# Side-chain substitutions in a minibinder against serine acetyltransferase

The site on serine acetyltransferase from Staphylococcaceae poses a problem of mixed chemistry. Leucine, methionine and valine side chains lie near charged groups and exposed backbone, so a binder must cover nonpolar surface without stranding polar atoms away from water. All structures and binding outcomes described here were computed, and none was measured in an assay.

Target sequence: MFSELKEDLNVNYSLISKMVIAHYRLGNYAYRKDYKSLILLYKMLKGAIKAISNSDIHPTAQIGERFRLEHDGIGVVIHSTAVIGNDCRMFHQATIGINDFKSEQAASIGDNVMIGTGTKIIGDLEIGNNVKIGANAVVTKNVPDNSVAVGIPAQIVEPELVA

Starting binder, 84 residues: GLLELYKKMNFAGQVLFLFVLYLAFIFKVVIPLYLERRRNPPADAYPDGGYSDEDYFWEWLTANAGRMTKEEIREAVREFERRQ

Backbone model:
Amino acid sequence: MFSELKEDLNVNYSLISKMVIAHYRLGNYAYRKDYKSLILLYKMLKGAIKAISNSDIHPTAQIGERFRLEHDGIGVVIHSTAVIGNDCRMFHQATIGINDFKSEQAASIGDNVMIGTGTKIIGDLEIGNNVKIGANAVVTKNVPDNSVAVGIPAQIVEPELVA
Amino acid sequence: GLLELYKKMNFAGQVLFLFVLYLAFIFKVVIPLYLERRRNPPADAYPDGGYSDEDYFWEWLTANAGRMTKEEIREAVREFERRQ
């Protein structure tokens, strides 16, 4: 918990984004260890965090190291089953959710992914490493490594093969 | 000091102590941040709305992607990254 939090604080610069990510790390640790006193503390703080950021990052989501929230993480939603790798950036108003009609699982996202503002990543998807998801994209298909996803619905633009 | 006093309290006393600290946190940290957020929203804080070149690029790309080929999109992203 503390080493992950320290690295998160080094990549999140605003006070609000620091508070949002710290609250998630507290919740994630509390639920993983089933420490009831920490779970209570997490729940008491949740109302305050929601009031200042309107974010909803579920504590059971698995988020890797150095997770950066742009623009205070305002309006960010991350489902309980989401998996996010290391060195990811998530812009405001973005959502990682499920498609209730198909699966109870949210996306599994690799390392070094940029999730643009207003993006909707919906369903049991695999998003690779080094992916950039453009603003307001609606992603409902897998995204290979090193690709760009833009548009509604998202157009997947794979890298050009170069020597 | 206060830590030693806290440890000597019964459970009800400890709950009350934590609740008072929680209220202090609400009134001295949370409420001021909430009011500052309302008074100075990020989009209204600067003439350009607080957006960076990165924010504008990705919004521009989304607006134009439907009229662009995949190669044009690759070139736009490569050009943006080269300038960073």

In the starting model, binder helix 2 lay against a largely hydrophobic surface that included target L15, M19, M44 and L45. Helices 3 and 4 covered a second region, containing target H71, R89, F91, K132, V148, V150 and V157. Each round made one substitution in the best design so far and was judged against that design.

## Round 1: L18E

L18E, in binder helix 2, gave a predicted gain. The leucine had made no consistent contact with the target, whereas the glutamate hydrogen-bonded to target S37 and rested against S37 and L38. A carboxylate can accept a hydrogen bond from a serine hydroxyl, which may have helped to position the helix.

Elsewhere, binder F11 reached target K36 and binder L33 left target L15. Helix 2 also had other new partners, with binder Y22 now at target L45 and binder V30 at target L9 and K18, so the benefit may not have been purely local. L18E was carried forward.

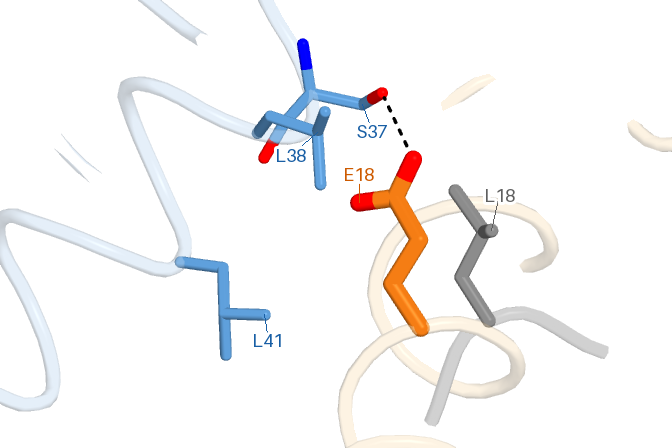
L18E near target S37, L38 and L41, with the old binder laid onto the new pose, the old side chain in gray, the new one in orange and target residues in blue. Throughout, dashed lines are the polar contacts of just the one model drawn; the description keeps to bonds found in a majority of the models.

## Round 2: I73T

Replacing I73 in binder helix 4 with threonine left predicted binding essentially unchanged. Both side chains touched target V157, although binder W58 lost its contact with target V150. Threonine retains a branched shape and a methyl group, which apparently sufficed beside the valine. The substitution was not kept.

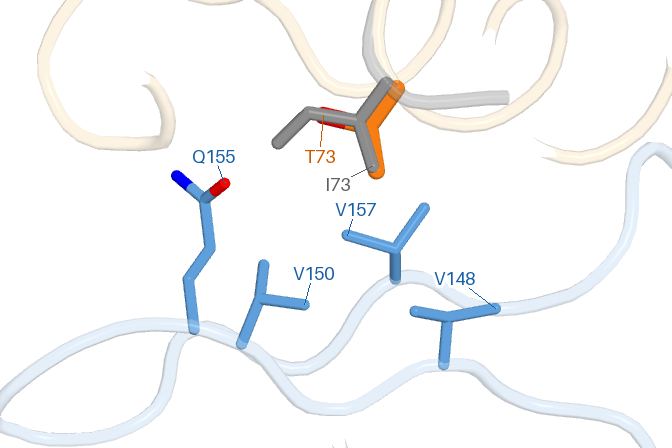
I73T with target V148, V150, Q155 and V157.

## Round 3: D44G

A predicted loss followed D44G, in a binder loop. The aspartate had no persistent target contact at this stage, and the glycine variant could not be placed with confidence, so the contacts do not explain the result. Glycine may have made the loop too flexible. D44 was retained.

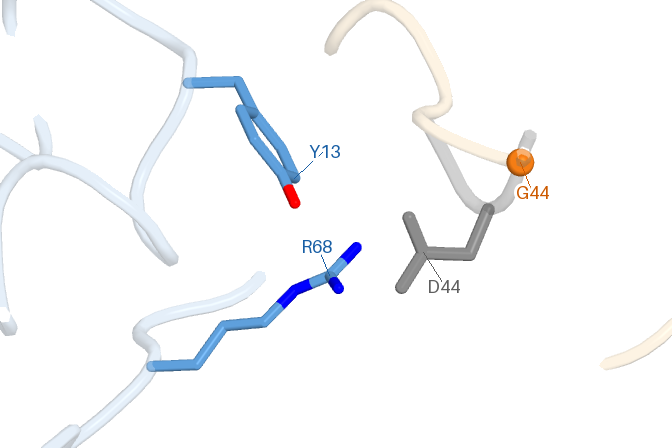
D44G with target Y13 and R68.

## Round 4: G49E

G49E, also in a binder loop, was neutral in the prediction. The glycine had no regular partner on the target, and the glutamate only grazed target H71, while binder W58 again parted from target V150. The added charge probably remained mostly in solvent, and the substitution was set aside.

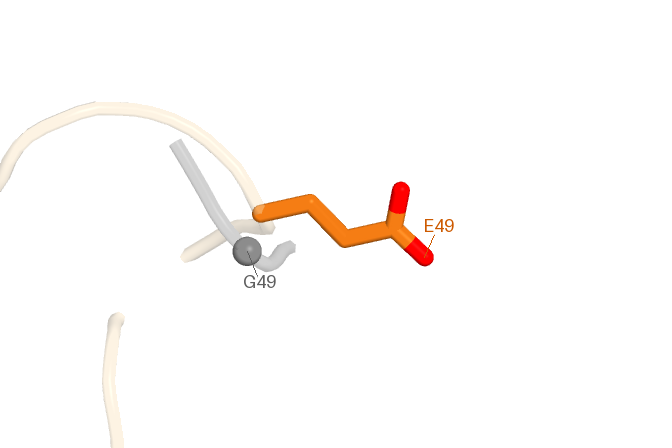
G49E, with no target residue close enough to be drawn.

## Round 5: W58E

W58E, in binder helix 3, caused a large predicted loss. The tryptophan had spread across target M114, K132, G134, V148 and V150, but the glutamate variant yielded no reliable binding geometry. A broad indole ring can cover nonpolar side chains and approach closely where glycine leaves the backbone exposed. A smaller, charged group probably could not replace that coverage, even with a target lysine nearby. W58 stayed.

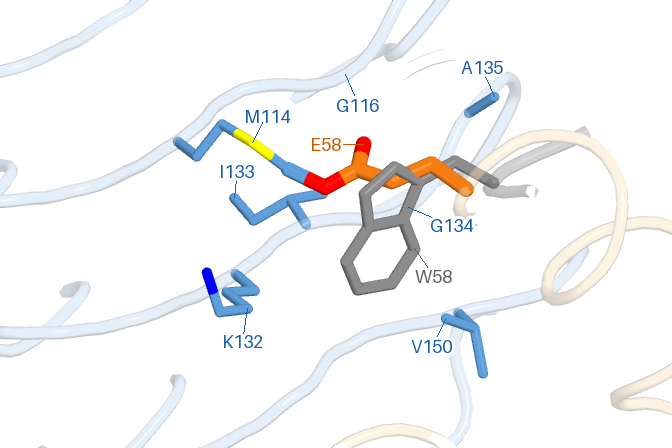
W58E among target M114, K132, G134, A135 and V150.

## Round 6: V30F

Enlarging V30 in binder helix 2 to phenylalanine produced a predicted loss. The valine had touched target L9 and K18, and the ring kept those partners while extending to target L15 and M19. Wider hydrophobic contact was therefore not enough. The ring may have crowded the space between the helices, although the contacts alone do not establish this. The valine was kept.

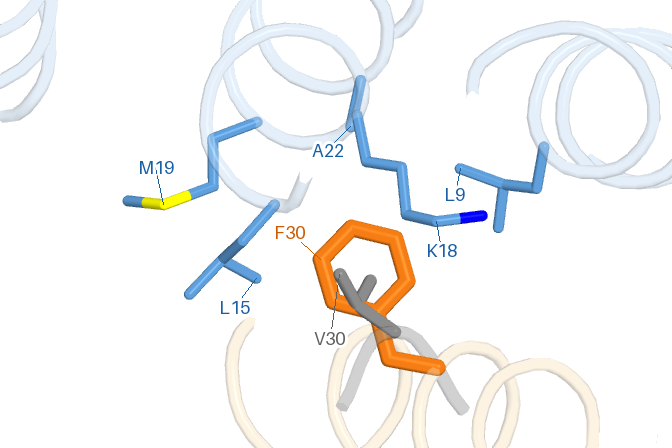
V30F with target L9, L15, K18, M19 and A22.

## Round 7: Y22R

The outcome of Y22R, in binder helix 2, was a predicted loss. The tyrosine had lain against target L45, and with arginine the position of the binder became uncertain. A leucine surface suits an aromatic ring but offers nothing to compensate a positive charge, which is a plausible cause. The substitution was discarded.

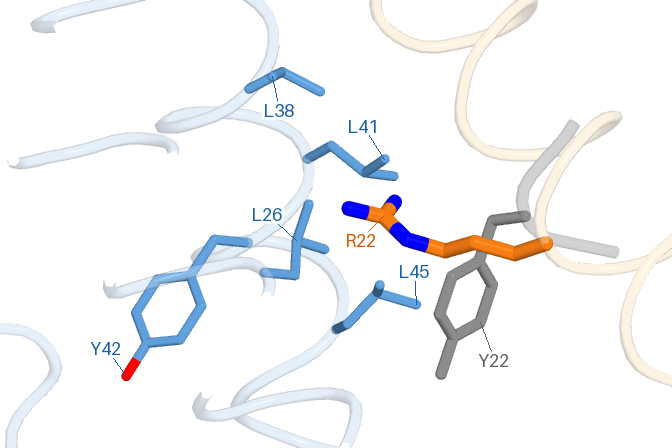
Y22R near target L38, L41, Y42 and L45, with the variant laid onto the earlier design's pose.

## Round 8: Y34T

Y34T, farther along binder helix 2, brought a predicted gain. The tyrosine had leaned on target S14, L15 and K18. Threonine gave up S14, remained against L15 and formed a hydrogen bond to K18. Its methyl group and hydroxyl appear well matched to a spot where a leucine adjoins a lysine. Binder W58 lost its contact with target V150, which evidently was not essential. The best design so far now carried L18E+Y34T.

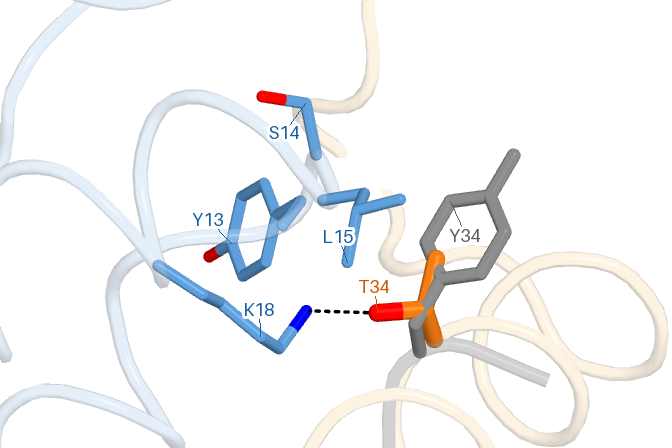
Y34T with target Y13, S14, L15 and K18.

## Round 9: I31L

Exchanging I31 in binder helix 2 for leucine led to a large predicted loss. The isoleucine had only brushed target L15, and the leucine had no stable target contact. The binder shifted: its L33 met target K6, its F11 left target K36 and S37, and its V15 also left S37.

So marginal a contact does not account for the size of the effect. The branching of isoleucine may instead have mattered for how the helix was held within the binder. I31 was retained.

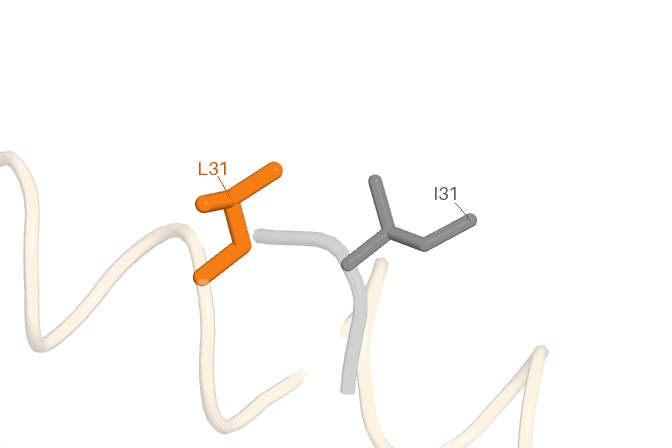
I31L, with the old binder laid onto the new pose and no target residue near enough to be drawn.

## Round 10: G50I

The binder loop substitution G50I made no appreciable difference to predicted binding. Glycine and isoleucine both sat at the fringe of target H71. The added hydrophobic bulk seemingly found nothing to cover, and it was not adopted.

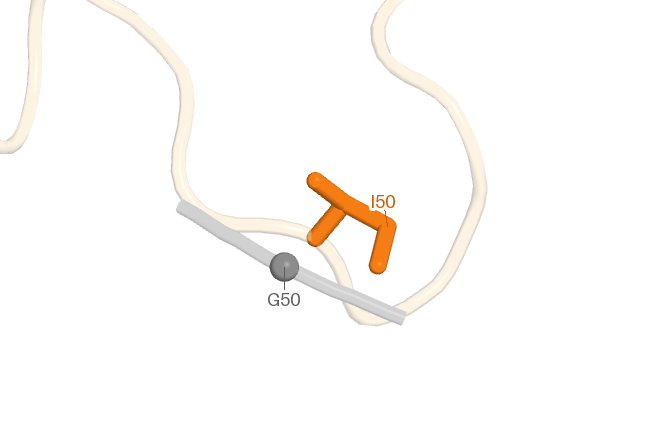
G50I, with no target residue within drawing distance.

## Round 11: E54V

With E54V, in binder helix 3, came a large predicted loss. The glutamate had formed a salt bridge with target R89 and lain against target F91, whereas the valine variant had no dependable placement. Valine lacks both the charge and the reach of glutamate and is less favorable in a helix, and any of these differences could have contributed. E54 stayed.

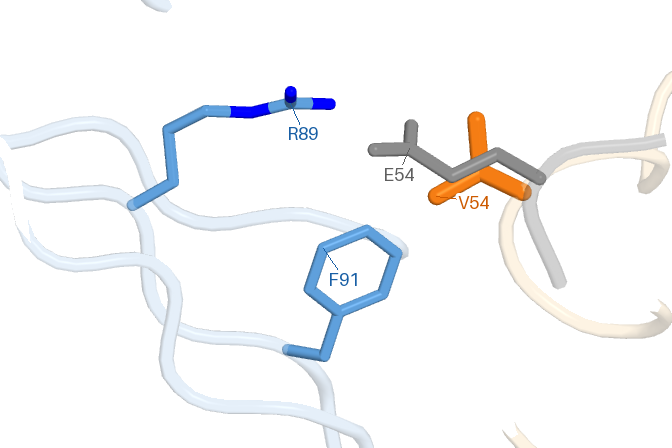
E54V with target R89 and F91.

## Round 12: R37M

R37M, in binder helix 2, resulted in a large predicted loss. The arginine had hydrogen-bonded to the backbone of target N10 and rested against target Y13, while methionine only skimmed target K6 and N10. Binder F11 lost target K36, S37 and L40. New contacts from binder L3 to target L40, and from binder Y6 and F17 to target M44, did not compensate.

Methionine cannot donate a side-chain hydrogen bond, so the helix may have lost a polar anchor. The substitution was rejected.

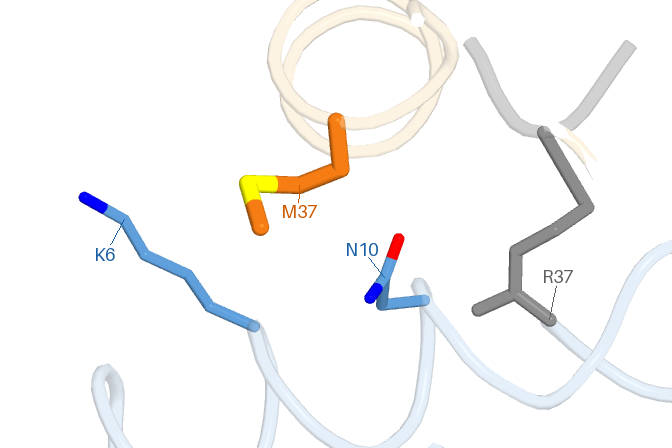
R37M near target K6 and N10, with the old binder laid onto the new pose.

## Round 13: R37Q

R37Q, at the same binder position, yielded a predicted gain. Glutamine preserved the contact with target Y13, replaced the backbone hydrogen bond to target N10 with one to target L9, and also hydrogen-bonded to target K18. Elsewhere, binder Y6 gained a hydrogen bond to target S37, and binder L33 settled against target K18.

An amide can both donate and accept hydrogen bonds, so it can engage a lysine that arginine would tend to repel. Together with the methionine result, this suggests that the position needed hydrogen bonding rather than positive charge. The best design so far became L18E+Y34T+R37Q.

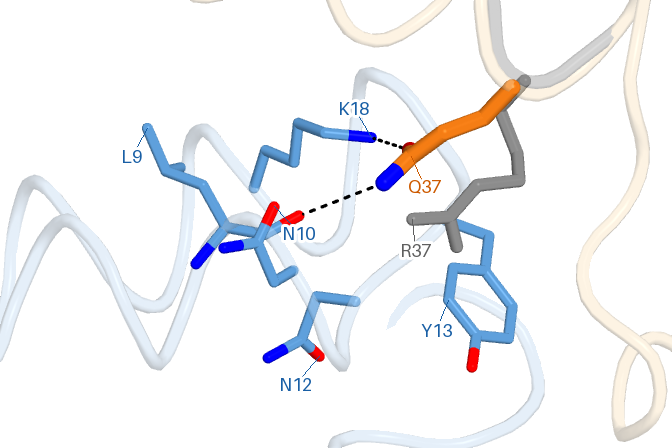
R37Q with target L9, N10, N12, Y13 and K18.

## Round 14: G50K

Predicted binding held level with G50K. Like the glycine it replaced in the binder loop, lysine made only glancing contact with target H71. Since isoleucine had behaved similarly, this position probably faced mostly solvent. The glycine was left in place.

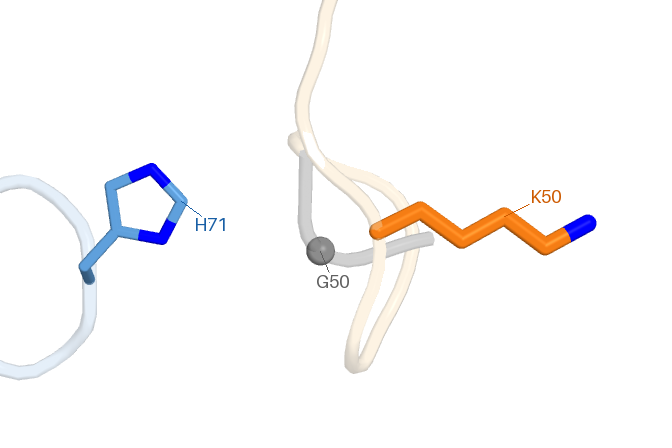
G50K with target H71.

## Round 15: P42I

P42I, in a binder loop, incurred a large predicted loss. The proline had rested against target Y13, but isoleucine made no lasting contact and the binder moved. Binder Y6 lost its hydrogen bond to target S37, and binder F11 left target K36 and S37. As with R37M, binder L3 met target L40, and binder Y6 and F17 met target M44.

Proline restricts the backbone and fits well against aromatic rings, so it may have both shaped the loop and seated it on the tyrosine. P42 was kept.

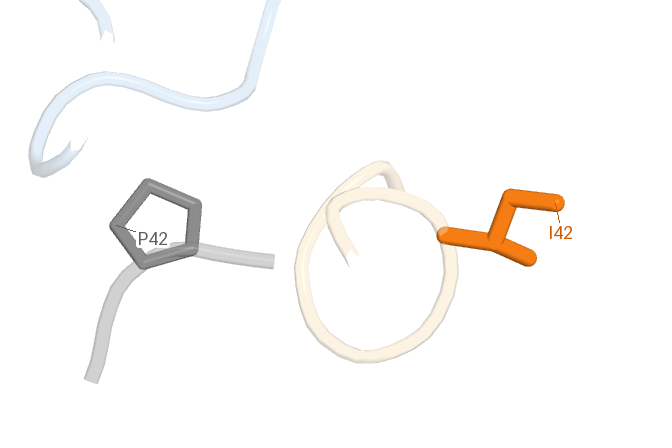
P42I, with the old binder laid onto the new pose and no target residue close enough to appear.

## Round 16: V29D

V29D, in binder helix 2, gave neither a predicted gain nor a predicted loss. The valine had scarcely reached target L9, whereas aspartate formed a salt bridge with target K6. Binder E59 also came against target A135, but binder Q37 lost its hydrogen bond to the backbone of target L9. These changes may have offset one another, and exposed salt bridges often contribute little. The substitution was not carried forward.

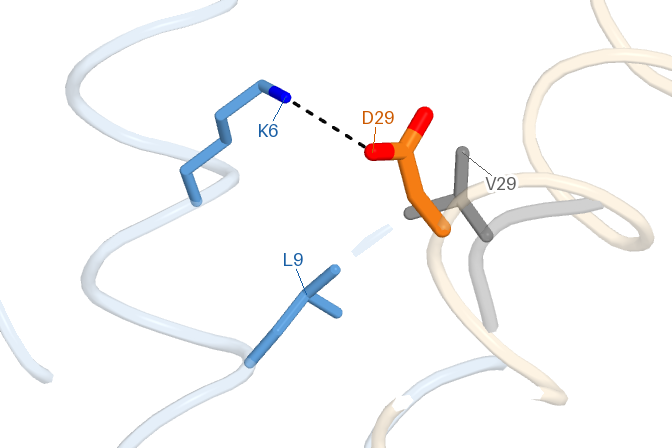
V29D with target K6 and L9.

## The resulting design

The best design overall carried L18E+Y34T+R37Q and showed a large predicted gain over the starting binder, with a confidently modelled interface.

Final sequence: GLLELYKKMNFAGQVLFEFVLYLAFIFKVVIPLTLEQRRNPPADAYPDGGYSDEDYFWEWLTANAGRMTKEEIREAVREFERRQ

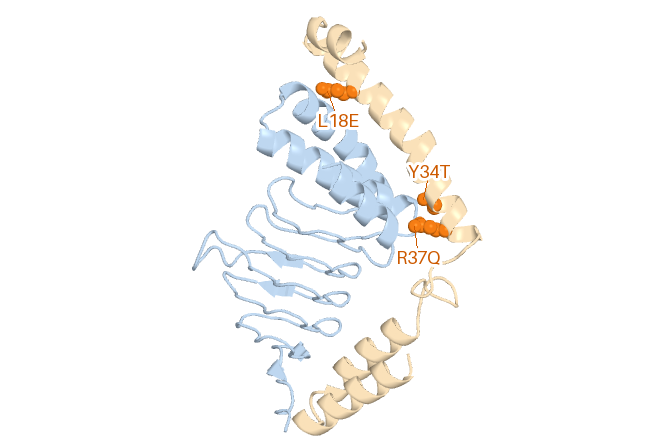
The whole final complex, with the target in pale blue, the binder in pale orange and the side chains that differ from the start as orange spheres.

## What the predictions favor at this site

On binder helix 3, the predictions favor a broad aromatic residue at position 58, over target M114, K132, G134 and V148, and an acidic residue at 54, beside target R89. Helix 4 extended this contact along target V148 and V157, with binder I73 tolerating threonine.

On binder helix 2, they favor polar groups with specific partners: glutamate at 18 for target S37, threonine at 34 for target K18, and glutamine at 37 for both K18 and the backbone of target L9. Around these, they favor an aromatic ring at 22 against target L45, a compact side chain at 30 and isoleucine at 31.

In the binder loop, they favor proline at 42 against target Y13 and aspartate at 44, which in the final model hydrogen-bonded to Y13 and formed a salt bridge with target R68. Binder positions 29, 49 and 50 accepted the substitutions tried without predicted benefit.

The changes to avoid, by these predictions, are placing charge on the hydrophobic contacts at binder 22 and 58, making 37 or 54 nonpolar, adding bulk at 30, and replacing I31, P42 or D44 on the assumption that a residue with little target contact is free to vary.